# Side-chain swaps in a nanobody designed against barstar

The target is barstar, the RNase (barnase) inhibitor, from *Zymobacter*.

Target sequence: MQIPIDGQQIHSFDDFFQQCATALGDEVTWCHDLDGLHELLVTGLPKATTLVWASAATSRAALGDEQYLELVDVLENAVHVQRRFGWAGAFAYQLA

Starting nanobody, numbered sequentially along the chain: QVQLQESGGGLVQAGDSLRLSCTTSGSISSFQYIGWFRQAPGEEREFGASINRLGNTAYADSVKGRFTISRDNAKNTVYLQMNSLKAEDTAVYYCAALDSYDSRRGEPKEYWGQGTQVTVSS

Here is the predicted structure of the unmutated complex.
């Protein structure tokens, strides 16, 4: 399964969360905040998933470095935790 | 401070079963993951089995079909049922728990028990 992020349309955390929600559909219930995103990526995904963040540099410019890195830290930590606890490959992401 | 305590280790023969227990001082439902890792003499600590908050489980290939992880939330305890034990399963078995992510505090905390020795003789 893929979560496509159009980085040209990311100006806030809520923009990011809404694009994730659109890709996942209404059947996947999760809290739209950084902690809820992490929980979703680690435990809530119904199948192996790759998030593809297109134009991530444009998102970084719009969000600012601090918020951009907070999002990336959530994604990276989710990958790390899954690998460490036996779920390698369940979640991955690409910055394009 | 969260404390983890393993029990149930011992000396057994190949083919025997053991059940390990890991009891936590906090509620186990608050952890994102709880798992069992093991370390044989002279080797690095390796993943064995885990259970997440939703009850989904994962296993290392070397133990699949022989080991079963489970939990009892009311007793704040996670179990590792080890069947068909082999000499290669000889190790110190550690319980580990991972806190939920909290963006205000950074990296989730990992908690480790002291370990319990499992020795499998031929």
């Amino acid at each position: 399964m893929q979560i496509p992020i159009d980085g040209q349309q990311i100006h806030s955390f809520d923009d990011f969360f809404q694009q994730c929600a659109t890709a996942l559909g209404d059947e996947v219930t999760w809290c739209h905040d950084l902690d809820g995103l992490h929980e979703l990526l680690v435990t809530g995904l119904p199948k192996a998933t790759t998030l593809v963040w297109a134009s991530a540099a444009t998102s970084r410019a719009a969000l600012g470095d601090e918020q951009y890195l907070e999002l990336v830290d959530v994604l990276e930590n989710a990958v790390h935790v899954q690998r460490r606890f036996g779920w390698a490959g369940a979640f991955a992401y690409q910055l394009a | 401070q969260v404390q983890l305590q393993e029990s149930g280790g011992g000396l057994v023969q190949a083919g025997d079963s053991l059940r390990l227990s890991c009891t936590t001082s906090g509620s186990i439902s608050s952890f994102q993951y709880i798992g069992w890792f093991r370390q044989a003499p002279g080797e690095e600590r390796e993943f064995g089995a885990s259970i997440n908050r939703l009850g989904n489980t994962a296993y290392a290939d070397s133990v699949k079909g022989r080991f079963t992880i489970s939990r009892d939330n009311a007793k704040n305890t996670v179990y590792l049922q080890m069947n068909s034990l082999k000499a290669e399963d000889t190790a110190v078995y550690y319980c580990a728990a991972l806190d939920s992510y909290d963006s205000r505090r950074g990296e989730p905390k990992e908690y480790w028990g002291q370990g319990t020795q499992v020795t499998v003789s031929s």

Every structure and every change in binding described here is a computed prediction that no measurement has confirmed.

## Trial 1: N52L and Y101H

In the nanobody, N52 of CDR2 rests on target T43, and Y101 of CDR3 lies against the target's helical residues H38, V74 and N77. The N52L/Y101H variant is predicted to be strongly affinity-lowering, so the starting sequence remains the working design.

The pose shifts: L52 meets target E39 and W87, H101 hydrogen-bonds to target D35, and binder R53 moves its salt bridge from E39 to D35. Histidine may be too small to cover the tyrosine's patch, though either swap could cause the shift.

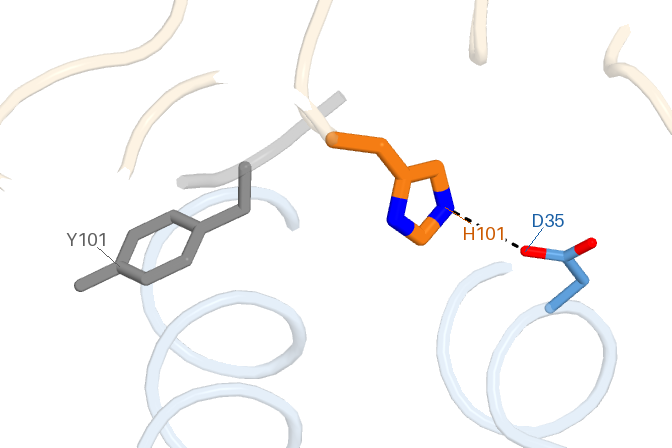
Y101H with the old binder laid onto the new pose, showing the old side chain in gray, the new one in orange and target D35 in blue. Dashes in these pictures mark polar contacts in a single prediction; the discussion ignores those that don't recur across predictions.

## Trial 2: Y33T and E110Q

Y33 of CDR1 sits among target V42, V81, F85 and W87, while E110 of CDR3 forms a salt bridge with target R84. All told, the Y33T/E110Q variant is expected to bind more weakly, and it is dropped.

In a shifted pose, T33 touches target T43 and W87, and Q110 turns to F85 and W87. The likely costs are a ring removed from a hydrophobic cluster and a broken charge pair.

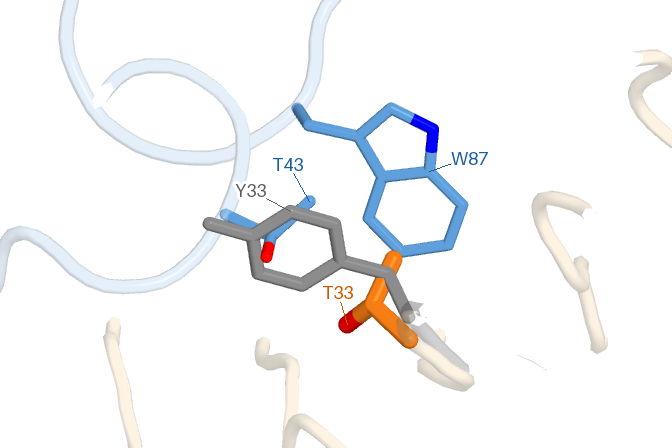
Y33T near target T43 and W87, with the old binder laid onto the new pose.

## Trial 3: Y33W, R53N, Y101K and D102Y

These swaps replace both interface tyrosines, along with R53 of CDR2, which pairs with target E39, and D102 of CDR3, which lies near the like-charged target D35. Relative to the working design, they greatly weaken the modelled association, and none is kept.

The binder moves, with W33 reaching target F85, G86 and the V42 backbone, and N53 hydrogen-bonding to E39. K101 and Y102 find no lasting partner, and binder S103 lets go of target L34 and D35. Release of this stretch of CDR3 plausibly explains much of the loss.

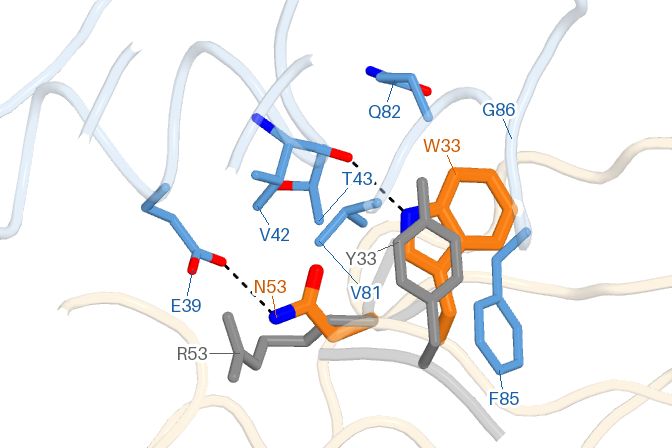
Y33W and R53N among target residues including E39, V42, F85 and G86.

## Trial 4: R53Y and E107Y

Tyrosines replace binder R53, the partner of target E39, and E107 of CDR3, which only grazes target N77. Predicted affinity is compromised, and the working design stands.

Y53 packs against and hydrogen-bonds to target E39 and T43, and Y107 rests on N77. However, E39 loses its salt bridge and its hydrogen bond from binder Q32, which suggests that neutral contacts do not make up for a positive charge here.

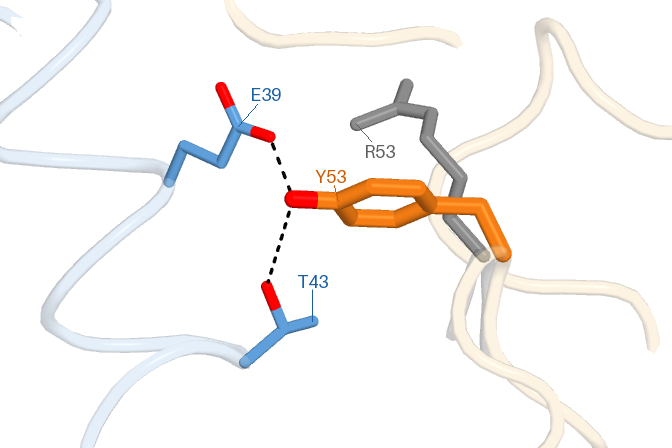
R53Y beside target E39 and T43.

## Trial 5: S50D and D102Q

S50 of CDR2 touches target F85 and hydrogen-bonds to its backbone, while binder D102 neighbours target D35. With S50D and D102Q, the binder is predicted to rank far below the working design, and both are discarded.

The variant cannot be placed reliably, so its contacts are unknown. One possibility is that aspartate buries a charge beside the target's phenyl ring and backbone carbonyl.

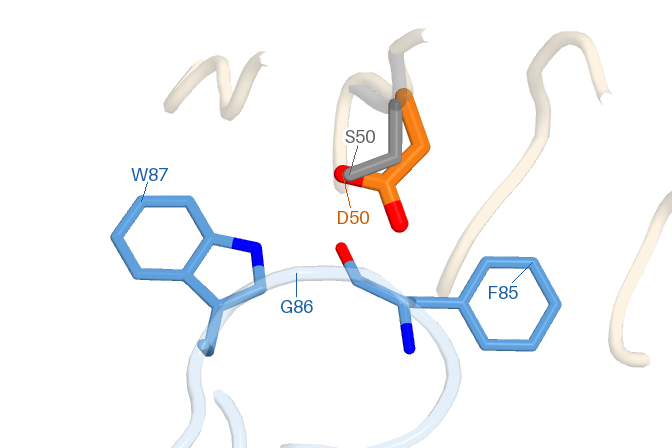
S50D near target F85, G86 and W87, with the variant laid onto the earlier design's pose.

## Trial 6: Q32L and R53K

Q32 of CDR1 hydrogen-bonds to target H38 and E39 and touches V42, and binder R53 pairs with E39. The Q32L/R53K variant is predicted to be affinity-enhancing and becomes the working design.

L32 lies against target E39 and V42, while K53 keeps the salt bridge and also packs along E39. Binder Y33 and S50 gain hydrogen bonds to the target's V42 backbone and W87, respectively. The pair probably offers V42 a more hydrophobic neighbour without sacrificing the charge match.

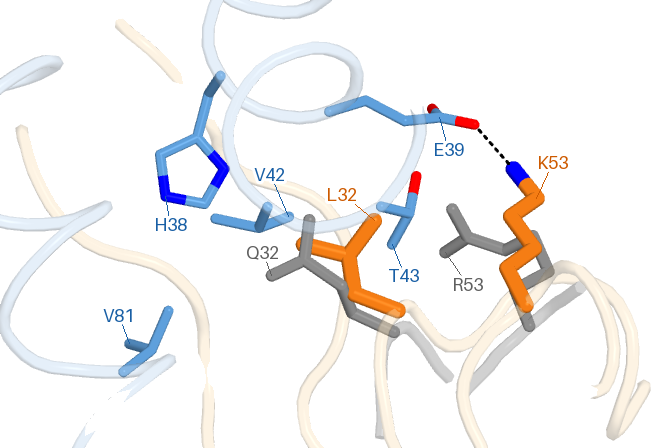
Q32L and R53K with target H38, E39, V42, T43 and V81.

## Trial 7: N56D and P108N

N56 of CDR2 leans on target W87, and P108 of CDR3 on target N77. All told, the N56D/P108N variant is computed to bind more strongly, and both swaps are carried forward.

D56 stays on target W87, and binder N52 moves there from T43. N108 hydrogen-bonds to target N77, which proline's side chain cannot do. That bond is a plausible source of the gain, although D56 may contribute.

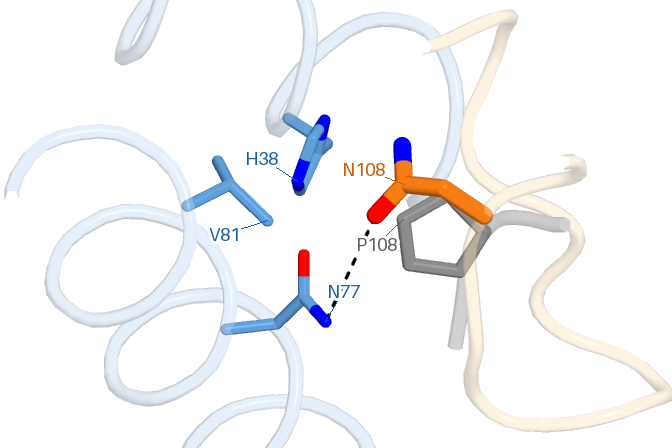
P108N beside target H38, N77 and V81.

## Trial 8: Y33F and S100G

Binder Y33 now hydrogen-bonds to the target's V42 backbone and touches V81, F85 and W87; S100 of CDR3 has no stable contact. Relative to the working design, Y33F and S100G leave the predicted association about the same and are not adopted.

F33 nestles among target V42, V81, Q82, F85 and W87, and G100 stays clear of the target. The ring appears to matter more than its hydroxyl.

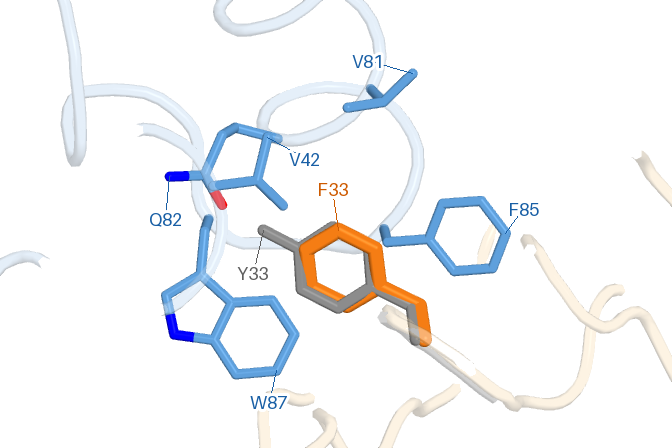
Y33F among target V42, V81, Q82, F85 and W87.

## Trial 9: A58M and Y101S

A58 of CDR2 meets the target's loop at G86 and W87, while binder Y101 covers H38, V74 and N77. Predicted affinity for A58M/Y101S is severely compromised, and the pair is set aside.

M58 keeps the same partners, but S101 holds none, and binder N108 loses its bond to target N77. The missing tyrosine ring is the likelier cause, though crowding by methionine cannot be excluded.

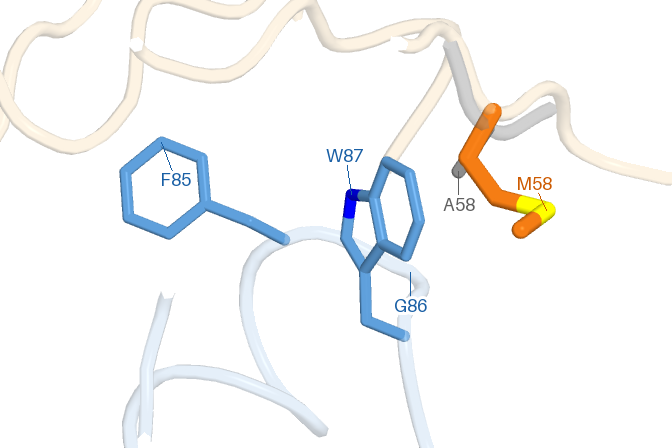
A58M beside target F85, G86 and W87.

## Trial 10: G35Y and L98I

G35 of CDR1 only brushes target F85, and L98 of CDR3 contacts both V81 and F85. With G35Y and L98I, the binder is expected to rank well below the working design, which is retained.

Y35 reaches target F85 and hydrogen-bonds to R84, but the binder's framework residue F37 loses F85, and I98 lacks the V81 contact. The added ring and altered branching seem to disturb an already close fit.

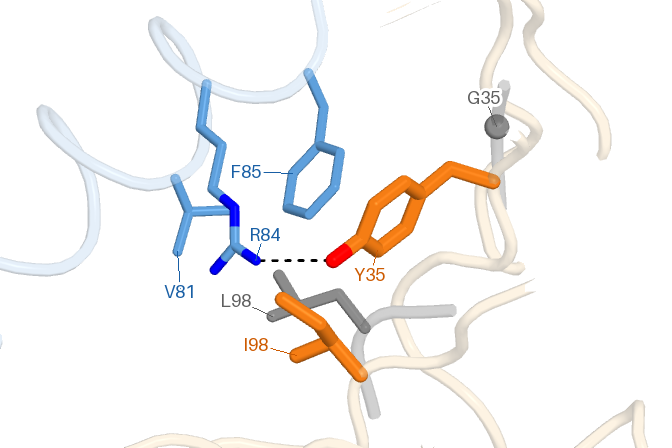
L98I and G35Y with target V81, R84 and F85.

## Trial 11: S50G and S103A

Binder S50 bonds to the target's F85 backbone. S103 of CDR3 touches target L34 and hydrogen-bonds to D35 through both backbone and side chain. The S50G/S103A variant is predicted to be affinity-lowering and is not kept.

G50 makes no persistent contact, while A103 retains target L34 and only the backbone bond to D35. Each swap removes a bonded hydroxyl, so either could account for the decline.

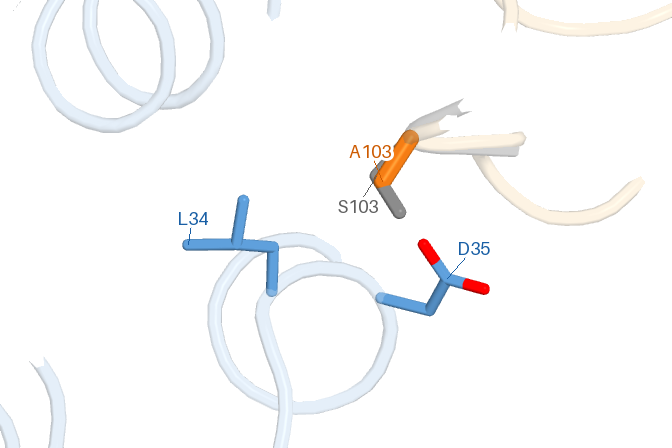
S103A beside target L34 and D35.

## Trial 12: G35W, S50M, I51L and N52I

Binder G35 and S50 face target F85, N52 touches W87, and I51 of CDR2 has no regular partner. All told, the variant with these four swaps is modelled to bind far more weakly, and it is dropped.

W35 contacts target F85, M50 contacts W87, and I52 contacts T43 and W87. The serine's hydrogen bond disappears, binder F37 and F47 both lose F85, and L32 loses V42. The extra bulk probably holds the target away from the framework.

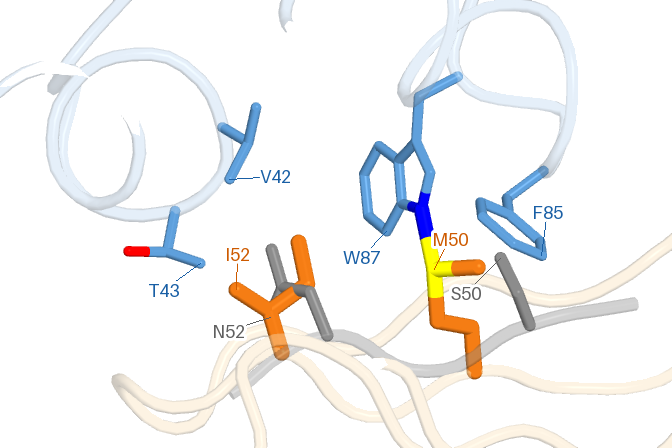
S50M and N52I with target V42, T43, F85 and W87.

## Trial 13: L32P and N108F

Binder L32 rests on target E39 and V42, and N108 bonds to target N77. Relative to the working design, L32P and N108F sharply weaken the predicted association, and neither is retained.

P32 scarcely reaches target V42 and T43, while F108 spreads over H38, N77 and V81 without the hydrogen bond. The new packing apparently cannot offset these losses, and proline may also distort CDR1.

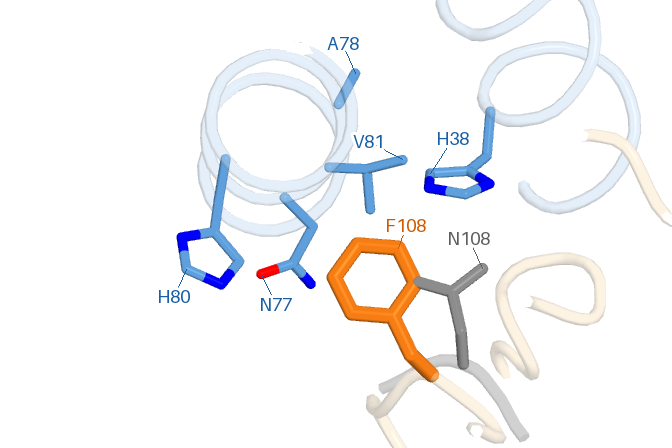
N108F among target H38, N77, A78, H80 and V81.

## Trial 14: Y33L, L54V, D102S and N108P

Binder Y33 occupies the hydrophobic cluster, L54 of CDR2 skims target T43, D102 lies near target D35, and N108 bonds to target N77. Computed affinity with the four swaps is badly compromised, so the working design stays.

L33 touches only target V42 and F85, V54 has no steady partner, and P108 meets N77 without bonding. S102 removes the like charge near target D35, but any benefit is presumably outweighed by the lost ring and hydrogen bond.

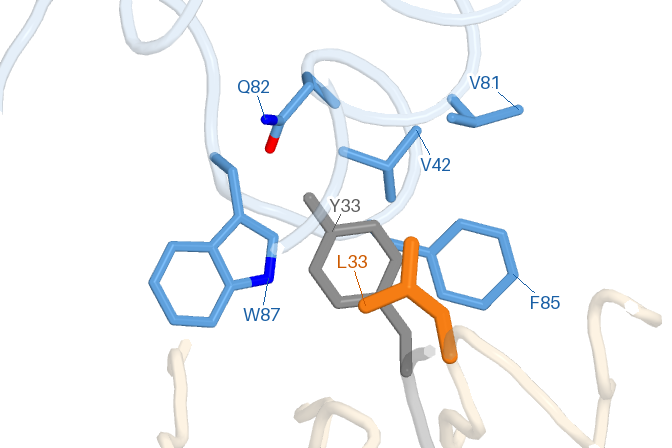
Y33L with target V42, V81, Q82, F85 and W87.

## Trial 15: I28V, Y33F, I34V and D99E

Of these binder residues, only Y33 steadily engages the target, at V42, V81, F85 and W87; I28 and I34 of CDR1 and D99 of CDR3 do not. With all four swaps, the binder is predicted to rank above the working design and replaces it.

F33 packs against the same four residues, and V28, V34 and E99 remain without stable contacts. Binder L54 settles onto target T43, while L32 loses E39 and N52 loses W87. These contacts do not explain the gain. Since Y33F with S100G changes little, the other swaps may help by adjusting loop shape.

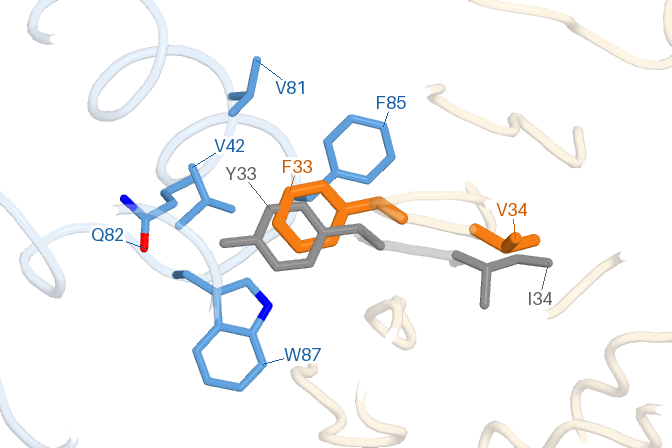
Y33F and I34V with target V42, V81, Q82, F85 and W87.

## Trial 16: L54V and N108P

Binder L54 now rests on target T43, and N108 still bonds to target N77. The L54V/N108P variant is classed by prediction as affinity-lowering and is discarded.

V54 still reaches target T43, but P108 hardly meets N77. The missing hydrogen bond is the more evident explanation, consistent with trial 7.

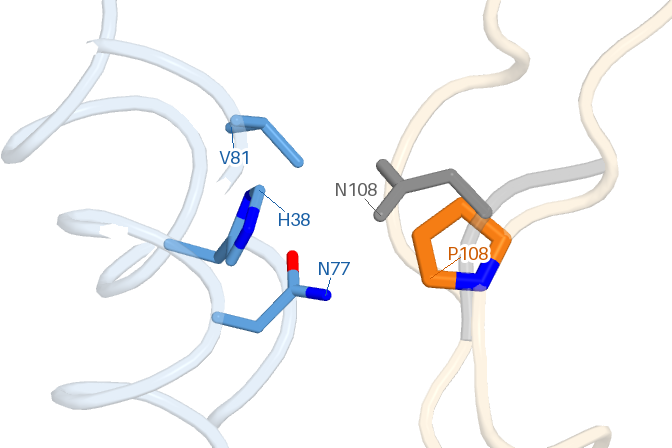
N108P beside target H38, N77 and V81.

## Trial 17: F33L and K53T

Binder F33 spans target V42, V81, F85 and W87, and K53 pairs with target E39. All told, the F33L/K53T variant is expected to bind more weakly, and the working design is unchanged.

L33 keeps only target F85, and T53 makes marginal contact with E39 and T43. Leucine seems unable to fill the ring's space, and threonine has neither the reach nor the charge for a salt bridge.

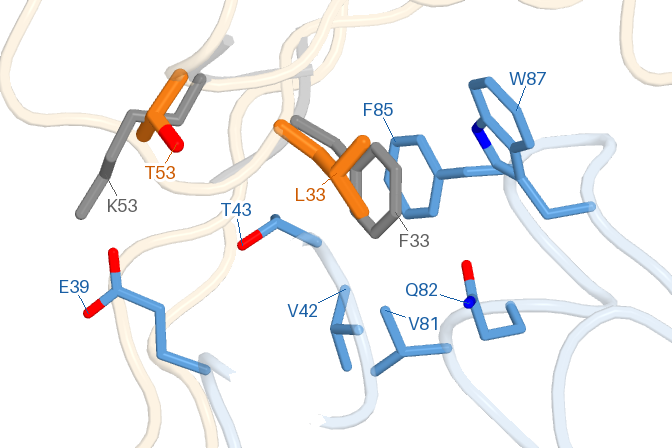
F33L and K53T among target residues including E39, V42, T43, F85 and W87.

## Trial 18: S50T, L54V, Y101A and E110R

Binder S50 holds target F85, L54 touches T43, Y101 covers H38, V74 and N77, and E110 pairs with R84. Relative to the working design, the four swaps greatly weaken the computed association, and none is adopted.

T50 preserves the serine's contacts and adds a bond to target W87, while V54 only grazes T43. A101 abandons the tyrosine's patch, and R110 sets a positive charge beside target R84. These last two changes are the likeliest causes.

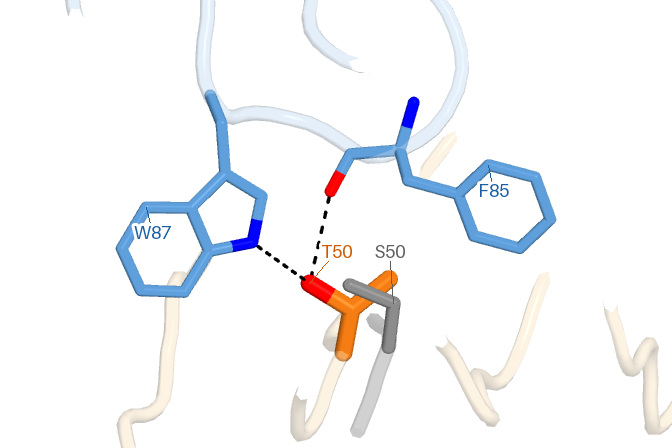
S50T beside target F85 and W87.

## Trial 19: V28I and N108P

Both swaps restore starting residues: binder V28 has no lasting target contact, and N108 bonds to target N77. Predicted affinity is heavily compromised, and neither swap is kept.

I28 stays out of contact, P108 touches target N77 without bonding, and binder F33 loses V81. The hydrogen bond again seems important. The larger drop than in trial 16 hints that position 28 influences how CDR1 presents F33, though no variant isolates it.

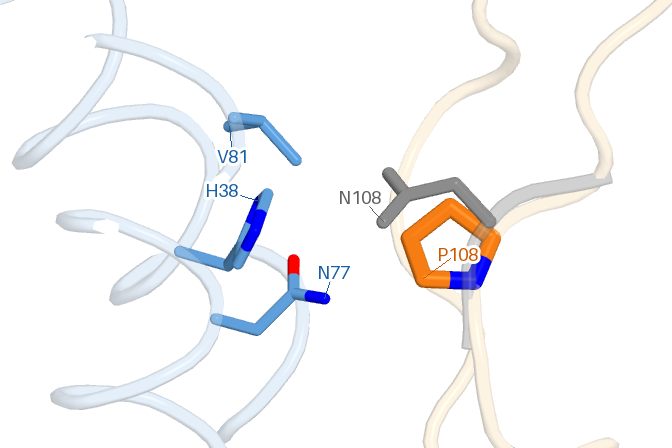
N108P with target H38, N77 and V81.

## The final design

The best design is that of trial 15, which is predicted to bind far better than the start. It carries I28V, Q32L, Y33F, I34V, R53K, N56D, D99E and P108N.

Final sequence: QVQLQESGGGLVQAGDSLRLSCTTSGSVSSFLFVGWFRQAPGEEREFGASINKLGDTAYADSVKGRFTISRDNAKNTVYLQMNSLKAEDTAVYYCAALESYDSRRGENKEYWGQGTQVTVSS

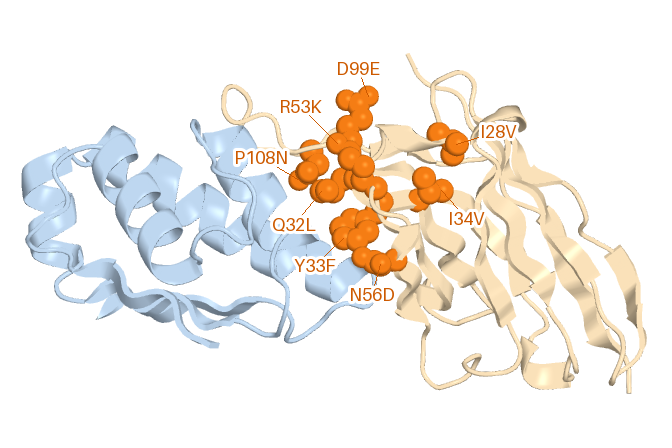
The whole final complex, with the target in pale blue, the binder in pale orange and side chains that differ from the start as orange spheres.

## What this target wants from a binder

Because every trial combines swaps, preferences at single positions are inferences. Around target V42, V81, F85 and W87, the predictions favor phenylalanine or tyrosine at binder position 33, supported by L32, F37, F47, A58 and L98. They also favor leaving room for F85, with glycine at 35 and a small hydroxyl side chain at 50.

Along the target's helices, they favor tyrosine at binder position 101 over H38, V74 and N77, together with matched polar partners: a positive residue at 53 for E39, serine at 103 for D35, asparagine at 108 for N77 and an acid at 110 for R84. Conservative swaps at binder positions 28, 34 and 99 may help indirectly.

The predictions disfavor designs with non-aromatic residues at 33, replacements for Y101, bulk at 35 or 50, an acid at 50, proline at 32 or 108, or a broken salt bridge. New contacts seldom appear to repay the loss of an existing ring, hydrogen bond or charge pair.